Shaping an antibody against a Pseudoalteromonas death domain-containing protein

A glutamate near the end of the target's chain sits between an arginine and a lysine on a helix rich in charge, where both chains of the starting antibody reach it. The target is a death domain-containing protein from Pseudoalteromonas, and the binder is an antibody Fv with a heavy chain (HC) and a light chain (LC). Every structure and every effect on binding described here is computed, not measured.

The target sequence: MVKAWIKVGVRLAALLILSTQLGCSLHLVSEYDRASQNQMLSLMKKIDGFYLHMSNVTPTKRKFSHYTSGYTNIEVEINALLQRQKVRELNELTVKQVEILLELWQQGKLAHKTKDSISDFIIKRRRSEYQRVMLAMIRGEESKA

The starting design: VH: EVQLQQSGAELVKPGASVKLSCTASGFSLTIIYLHWVKQRPEKGLEWIGRINPARGRTKYDPKFQDKATITADTSSNTAYLQLSSLTSEDTAVYYCAGKDYFLRSYWGQGTTLTVSS VL: DIQMTQSPASLSASVGETVTITCRASGNIDNGLAWYQQKQGKSPQLLVYNSWLLADGVPSRFSGSGSGTQYSLKINSLQPEDFGSYYCQHYDDYTRTFGGGTKLEIK

A model of the two together, with the target as the first chain:
């Protein structure tokens, strides 16, 4: 669990470092897409709302079966975002960011399913990390505006 | 120091053309979308258009489509605004502006254009 | 074309007061709105993007809100450095449209 989240954080940091070192190629990317940015903003809110709702009950009441619909609905939204990013010209950085987000979501779902609970500490950490990932995408798109 | 530096004030006659410049210092122009903005005291701010300097692609406000031409020369790290068929309505301060991927906003100091007989 | 109506055109307030500036769009702009601050003799600087997200380095006493056609910039506990002009700007794939501006003056 912690190791998977560390790997995602390292991969996101490496991607940002690579983009600054290559400079020109990554900043020659897709044209500004308002619909993509609105989709990213909406998804950020849905992810945070999912965990905030979960935090309103005690850990013993957070059985995985209570959240299967929420996990599935957000995964559908992540895949929809991914498909939109794949059809945009020269959009490889954003595609990779959404692929990392999808991996993170699936690993978090699996961890919750395996332990059939999730602690307040893990919820707080996940909310912070998802907000960081989503804001990186949102800021990347805004820089094209 | 990171900045956009604009060319100096221009005094031109009606019917002429002018080319204003905007040079990036401390960063490559290719890492931003570069916008041009017109400001007149009683009319506020008006967006003219923008260029993706790395690809040379432009977009314009329809009101400026036949008035303005935005270009960029990445080797000199400079963007240009050419205004044609000048009239007194073109008298204004013109700004260049952009944002980097950290959303730091860069605005030039402005270039005053006066169109007068 | 989207028209942006900004109000008030001018506003007087004292240090420590809270003020609100509004923008109304002629059609739904889906939070595609920025707020800029322009101090006397200087170029504009970005405060808020996507209607509510603060730009880096902007104090938390600034906040943006709104949806659809109605948007606001709120400045809590005004400081001396907050006086100047404020502009909203709608943006999307095709257009950028500024509001008429609000001059915020010390009372």
């Amino acid at each position: 669990m912690v190791k998977a989240w560390i790997k995602v954080g390292v991969r996101l940091a490496a991607l940002l470092i690579l983009s600054t070192q290559l400079g020109c190629s990554l900043h020659l990317v897709s044209e500004y897409d308002r619909a993509s940015q609105n989709q990213m903003l909406s998804l950020m809110k849905k992810i945070d709302g999912f965990y905030l709702h979960m935090s309103n009950v005690t850990p013993t009441k957070r059985k995985f079966s209570h959240y299967t619909s929420g996990y599935t609905n957000i995964e559908v939204e992540i895949n929809a975002l991914l498909q939109r990013q794949k059809v945009r010209e020269l959009n490889e950085l954003t595609v990779k960011q959404v692929e990392i987000l999808l991996e993170l979501w699936q690993q978090g779902k699996l961890a919750h399913k395996t332990k059939d609970s999730i602690s307040d500490f893990i919820i707080k950490r996940r909310r912070s990390e998802y907000q960081r990932v989503m804001l990186a995408m949102i800021r990347g798109e805004e820089s094209k505006a | 120091e990171v900045q956009l530096q604009q060319s100096g004030a221009e005094l031109v006659k009606p019917g002429a053309s002018v080319k204003l410049s905007c040079t990036a210092s401390g960063f490559s122009l290719t890492i931003i979308y570069l916008h041009w903005v017109k400001q007149r005291p009683e009319k506020g701010l008006e967006w003219i258009g923008r260029i993706n300097p790395a690809r040379g692609r432009t977009k314009y406000d329809p009101k400026f489509q036949d008035k303005a031409t935005i270009t960029a020369d990445t080797s000199s790290n400079t963007a240009y605004l050419q205004l044609s068929s000048l009239t007194s309505e073109d008298t204004a301060v013109y700004y260049c502006a952009g944002k980097d991927y950290f959303l730091r906003s860069y605005w030039g100091q402005g270039t005053t254009l006066t169109v007068s007989s | 074309d989207i028209q942006m109506t900004q109000s008030p055109a001018s506003l007087s307030a004292s240090v420590g007061e809270t003020v609100t500036i509004t923008c109304r769009a002629s059609g739904n702009i889906d939070n595609g709105l920025a707020w800029y601050q322009q101090k006397q003799g200087k170029s504009p600087q970005l405060l808020v993007y996507n209607s509510w997200l603060l730009a880096d380095g902007v104090p938390s006493r600034f906040s943006g809100s709104g949806s659809g056609t109605q948007y606001s910039l709120k400045i809590n506990s005004l400081q001396p450095e907050d006086f100047g002009s404020y502009y909203c700007q709608h943006y999307d794939d095709y257009t950028r449209t500024f509001g008429g501006g609000t001059k915020l003056e010390i009372k």

Numbering runs sequentially along each chain, and residues without HC or LC belong to the target. At the start, that glutamate, Glu142, forms a salt bridge with HC Lys99 and a hydrogen bond with LC Tyr91. The HC also meets the loop around Glu31, while the LC lies along the helix from Arg34 to Lys45. Each design is built on the current lead, the best so far, and compared with it.

Does arginine in place of HC Tyr33, with leucine in place of LC Asn50, make the binder stick better? Yes, predicted binding improves. The arginine keeps the tyrosine's contacts with the Ser30 backbone and Lys144, adding hydrogen bonds to the Leu28 and Lys144 backbones and a salt bridge to Glu31. The leucine gives up a hydrogen bond to Arg34 but still rests against Gln37 and Leu41. A positive charge beside Glu31 and a nonpolar side chain beside Leu41 could each help. Both substitutions are carried forward.

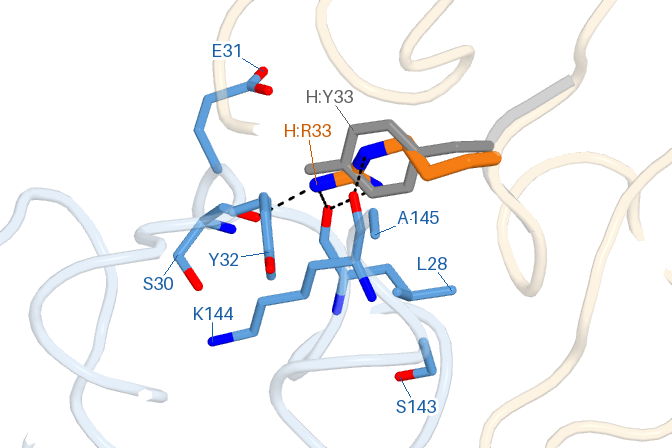
Arginine (orange) in place of HC Tyr33 (gray), with target residues including Leu28, Ser30, Glu31 and Lys144 in blue. Only one of the repeated predictions is pictured each time, with dashes for its possible hydrogen bonds; the discussion ignores those that don't recur across predictions.

How would you categorise threonine in place of HC Ser28 with phenylalanine in place of HC Tyr101: affinity-enhancing, affinity-reducing or affinity-neutral? Affinity-neutral, as modelled. A backbone hydrogen bond from HC position 28 to Gln21 disappears. The ring at HC position 101 stays against His27 and Gly140 while trading Leu18 and Cys24 for Ser19 and Thr20, which suggests that its hydroxyl is dispensable. The current lead stands.

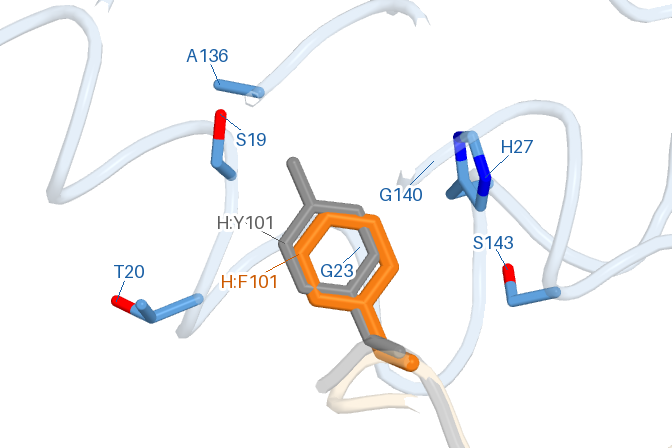
Phenylalanine in place of HC Tyr101, with target Ser19, Thr20, His27 and Gly140.

Is valine in place of LC Ile29, with serine in place of LC Tyr91, an upgrade or a downgrade? A predicted downgrade. The valine retains the backbone hydrogen bond to Arg34. The tyrosine lies against Tyr32, Glu142 and Ala145 and hydrogen-bonds to Glu142, whereas serine only grazes Arg34 and Ala145. The salt bridge from HC Lys99 to Glu142 also goes. Serine is probably too short to fill this space, and neither substitution is kept.

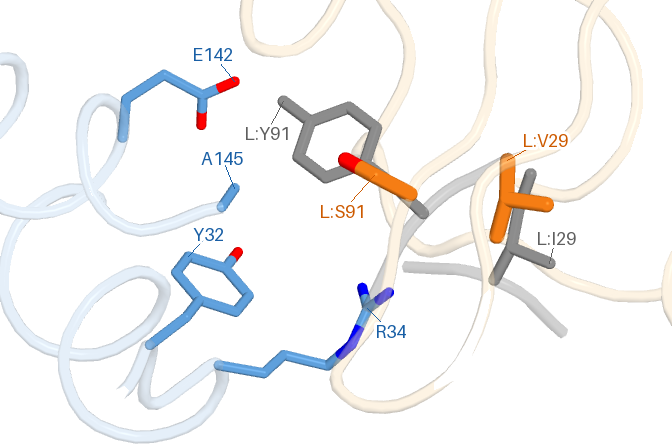
Serine in place of LC Tyr91 and valine in place of LC Ile29, with target Tyr32, Arg34, Glu142 and Ala145.

Would tyrosine in place of HC Phe27 and glutamate in place of HC Phe102 disrupt binding? No, computed binding looks undisturbed. HC position 27 loses only a faint contact with Gln21. HC position 102 leaves Ser19 and hydrogen-bonds to Arg139 through its own backbone, with no salt bridge from the new charge. Neither phenylalanine seems essential, and the current lead is unchanged.

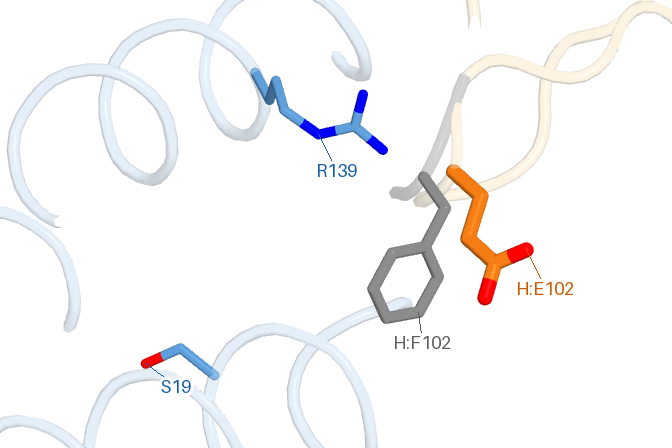
Glutamate in place of HC Phe102, with target Ser19 and Arg139.

Is tryptophan in place of both LC Tyr91 and LC Asp92 favourable or unfavourable? Strongly unfavourable, by prediction. In the current lead, the tyrosine fits among Tyr32, Glu142 and Ala145, and the aspartate just brushes Tyr32 and Arg34. The new design cannot be placed reliably on the target, so its contacts are unknown. Adjacent bulky rings may crowd the site. The design is dropped.

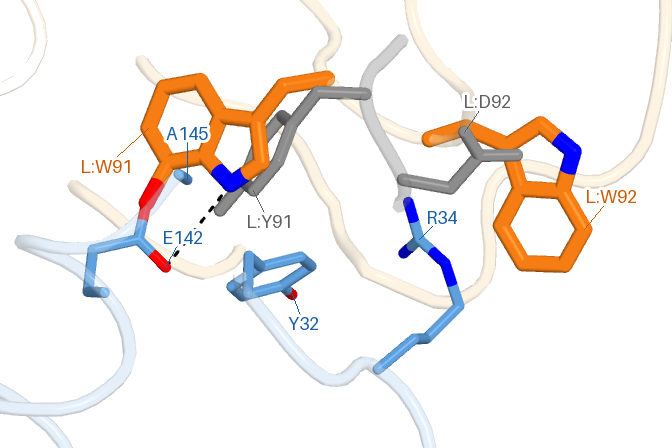
Tryptophan in place of both LC Tyr91 and LC Asp92, with target Tyr32, Arg34, Glu142 and Ala145.

Is binding preserved, improved or reduced with phenylalanine in place of HC Tyr101 and glutamine in place of LC Trp52? Greatly improved, in the prediction. Glutamine keeps the tryptophan's contact with Leu41, and its amide adds a hydrogen bond to Lys45. The phenylalanine makes only light contacts, around Thr20 and Gly140, where the tyrosine nestled against Leu18, Cys24, His27 and Gly140. Elsewhere, LC Asp30 and LC Asn31 gain hydrogen bonds to Asn38 and HC Arg57 pairs with Glu31, while HC Asn52 loses its bonds to Val29 and Glu31 and HC Arg55 leaves Glu89. Since the phenylalanine appeared earlier in a neutral design, glutamine is the likelier cause, though it is not tested alone. This design becomes the current lead.

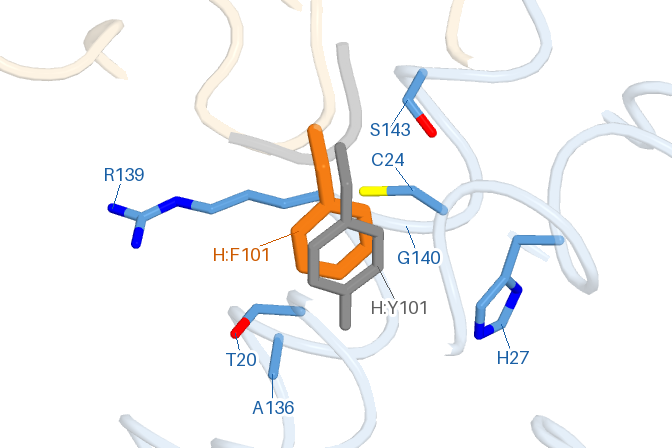
Phenylalanine in place of HC Tyr101, with target Thr20, Arg139, Gly140 and Ser143.

In your view, does glutamine in place of HC Leu103, with arginine in place of LC Tyr91, tighten the binder's hold? No, modelled binding gets worse. The glutamine stays against Arg139 and Glu142 and bonds to the Arg139 backbone, but loses Ser143. The arginine forms a salt bridge with Glu142 but lacks the ring's contacts with Tyr32 and Ala145. The new polar bonds apparently cannot repay the lost packing, so the current lead stays.

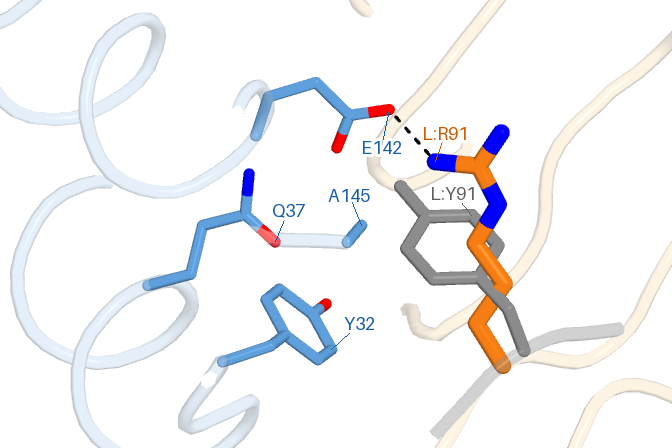
Arginine in place of LC Tyr91, with target Tyr32, Gln37, Glu142 and Ala145.

Would you call phenylalanine in place of HC Thr30, with leucine in place of LC Tyr91, affinity-enhancing, affinity-reducing or affinity-neutral? It is predicted to be affinity-reducing. Neither residue at HC position 30 engages the target consistently. The leucine keeps Tyr32 and a backbone bond to Arg34 but misses Glu142 and Ala145, so nonpolar bulk seems an incomplete stand-in for tyrosine's ring and hydroxyl. HC Arg57 also loses Glu31, and LC Arg96 no longer leans on Ala145. The design is set aside.

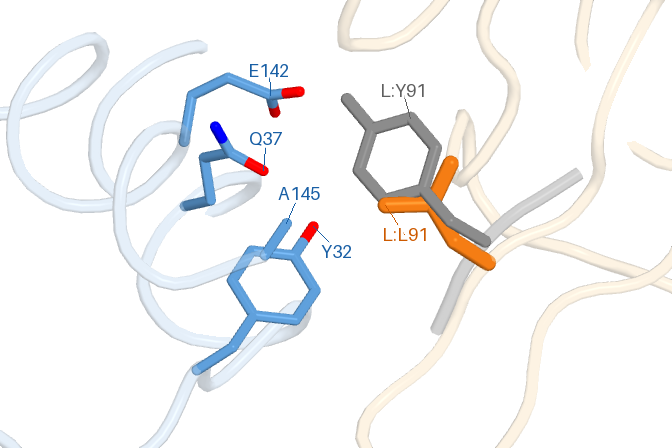
Leucine in place of LC Tyr91, with target Tyr32, Gln37, Glu142 and Ala145.

Is glycine in place of HC Ile31, with tyrosine in place of HC Arg33, an upgrade or a downgrade? Neither; the prediction is a sideways move. Glycine only skims Cys24, where isoleucine made firm contact, and LC Gln52 slips off Leu41. The tyrosine meets the Ser30 backbone and Lys144 just as the arginine does. In the current lead that arginine no longer pairs with Glu31, which may explain why its charge is not missed. Neither substitution is adopted.

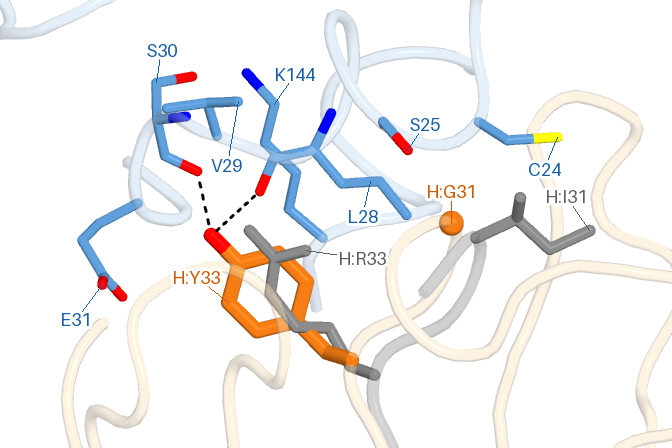
Tyrosine in place of HC Arg33 and glycine in place of HC Ile31, with target Cys24, Ser30, Glu31 and Lys144.

Would tyrosine in place of HC Asn52 and isoleucine in place of LC Leu50 disrupt binding? No, it is expected to stay about level. The tyrosine exchanges a marginal contact with Glu31 for a hydrogen bond to the Val29 backbone. The isoleucine, branched closer to its backbone than leucine, keeps Gln37 but loses Leu41. These changes may cancel, or both may be minor. The current lead remains.

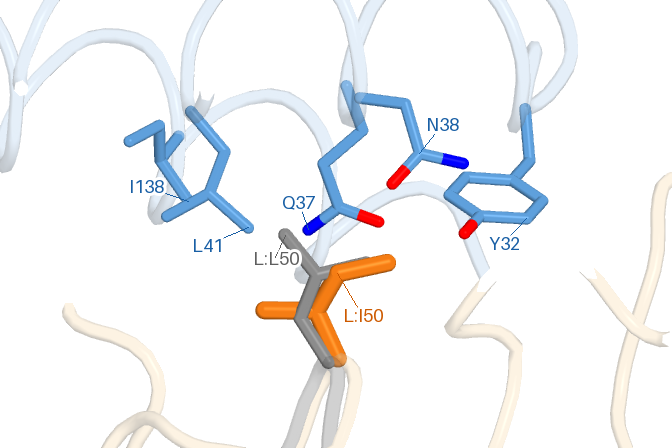
Isoleucine in place of LC Leu50, with target Gln37, Asn38, Leu41 and Ile138.

Is tyrosine in place of HC Arg33, with tryptophan in place of LC Gln52, favourable or unfavourable? Very unfavourable for computed binding. The tyrosine again matches the arginine's contacts. The tryptophan loses the hydrogen bond to Lys45 and hardly reaches Leu41 and Met44. Bonds from LC positions 29 to 31 to Arg34 and Asn38 also vanish, although the HC gains contacts with Val29, Leu90 and Leu93. Because the same tyrosine was tolerated earlier, suspicion falls on the tryptophan, which may unseat the LC from this helix. The design is not kept.

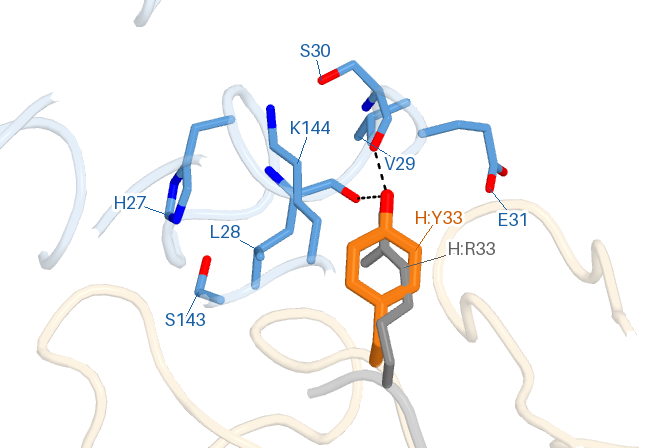
Tyrosine in place of HC Arg33, with target Val29, Ser30, Glu31 and Lys144.

Is binding preserved, improved or reduced with leucine in place of LC Gly32 and isoleucine in place of LC Arg96? Sharply reduced, as predicted. In the current lead, the glycine lightly meets Arg34, and the arginine lies against the terminal Ala145 and bonds to its backbone. No trustworthy arrangement emerges for the new design. Leucine may lack room, and isoleucine's side chain cannot hydrogen-bond, but the effects cannot be separated. Both substitutions are discarded.

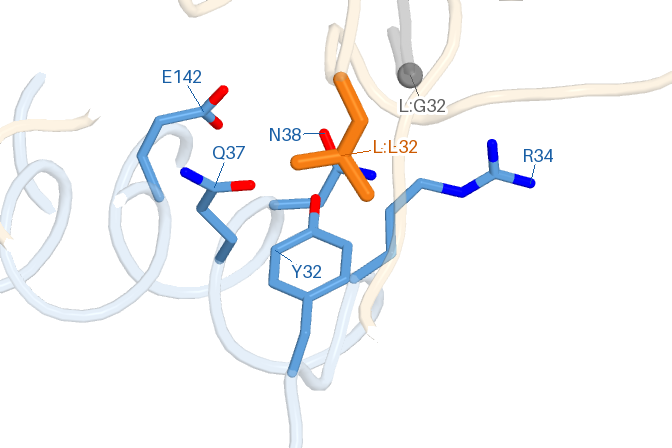
Leucine in place of LC Gly32, overlaid on the current lead's pose, with target Tyr32, Arg34, Gln37 and Asn38.

Does methionine in place of HC Leu103, with proline in place of LC Asp92, help the binder stick? No, predicted binding is worse. Methionine retains Arg139 and Glu142 but loses Ser143. Proline sits more closely on Tyr32 and Arg34 than aspartate and reaches Ala145, yet HC Arg33 loses its bond to Ser30, LC Asp56 its salt bridge to Arg139, and LC His90 its bond to Arg34. A rigid proline may distort the loop, though either substitution could be responsible. The current lead holds.

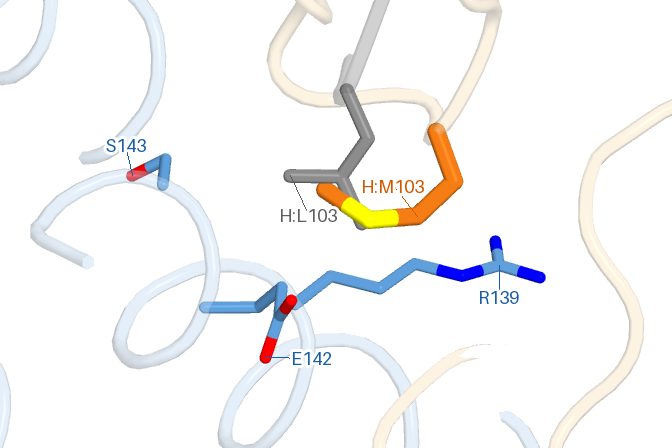
Methionine in place of HC Leu103, with target Arg139, Glu142 and Ser143.

Is glutamine in place of LC Tyr91, with aspartate in place of LC Arg96, affinity-enhancing, affinity-reducing or affinity-neutral? Severely affinity-reducing, as computed. Both original residues touch Ala145, and the tyrosine also holds Tyr32 and Glu142. The new complex is too uncertain to read contacts from. Removing the ring while bringing a negative charge near Glu142 and the target's chain end is a plausible cause. Neither substitution goes forward.

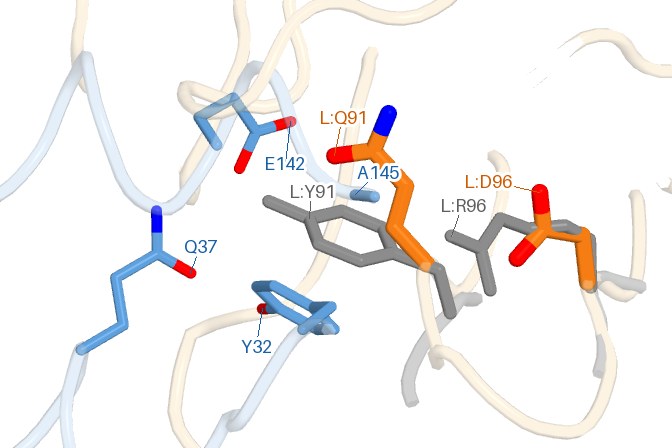
Glutamine in place of LC Tyr91 and aspartate in place of LC Arg96, overlaid on the current lead's pose, with target Tyr32, Glu142 and Ala145.

Is lysine in place of HC Phe102, with histidine in place of LC Tyr49, an upgrade or a downgrade? A downgrade in modelled binding. HC position 102 swaps a glancing contact with Thr20 for one with Arg139, while the histidine, in the LC framework, rests on Glu142 as the tyrosine does. These contacts do not explain the loss, and the design is left behind.

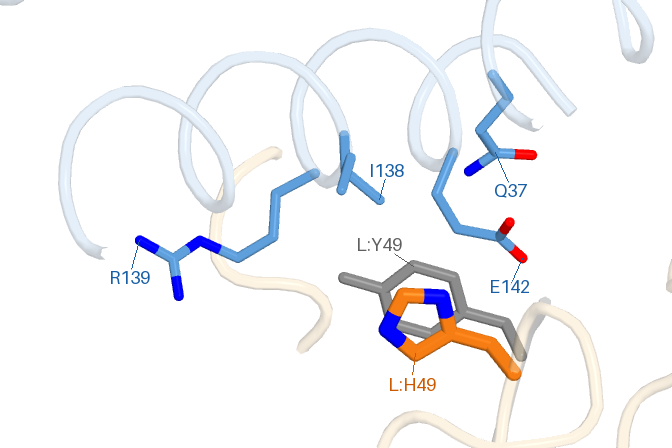
Histidine in place of LC Tyr49, with target Gln37, Ile138, Arg139 and Glu142.

The best design overall has arginine in place of HC Tyr33, phenylalanine in place of HC Tyr101, leucine in place of LC Asn50 and glutamine in place of LC Trp52. It is predicted to bind far better than the start, with a confidently modelled interface.

Its sequence: VH: EVQLQQSGAELVKPGASVKLSCTASGFSLTIIRLHWVKQRPEKGLEWIGRINPARGRTKYDPKFQDKATITADTSSNTAYLQLSSLTSEDTAVYYCAGKDFFLRSYWGQGTTLTVSS VL: DIQMTQSPASLSASVGETVTITCRASGNIDNGLAWYQQKQGKSPQLLVYLSQLLADGVPSRFSGSGSGTQYSLKINSLQPEDFGSYYCQHYDDYTRTFGGGTKLEIK

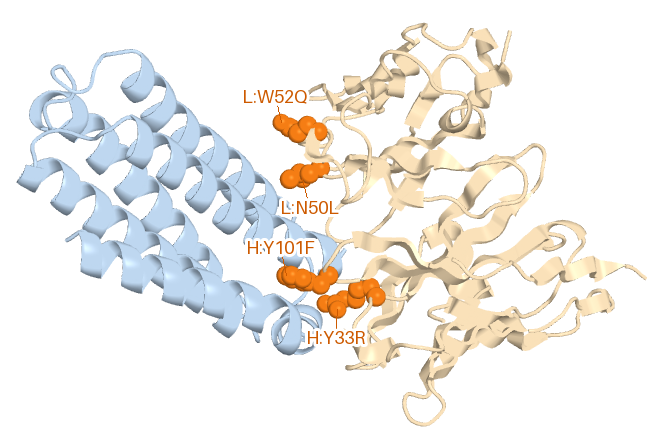
The whole final complex, with the target pale blue, the binder pale orange and the side chains that differ from the start as orange spheres.

What, then, does this target want? Around Glu142 and Ala145, the predictions favour tyrosine at LC position 91, offering both a ring and a hydroxyl, supported by arginine at LC position 96 and leucine at HC position 103. Along the helix bearing Leu41 and Lys45, they favour glutamine at LC position 52, a modestly sized hydrogen-bond acceptor, and accept leucine or isoleucine at LC position 50. In the best design, arginines at HC positions 50, 55 and 57 answer the charge of Glu31. HC position 33 tolerates arginine or tyrosine, and HC position 101 tyrosine or phenylalanine.

The predictions argue most consistently against replacing LC Tyr91, and also against replacing LC Arg96 or HC Leu103 or restoring tryptophan at LC position 52. Leucine at LC position 32, tryptophan or proline at LC position 92, and lysine at HC position 102 with histidine at LC position 49 also deserve caution, remembering that every substitution here comes paired with another.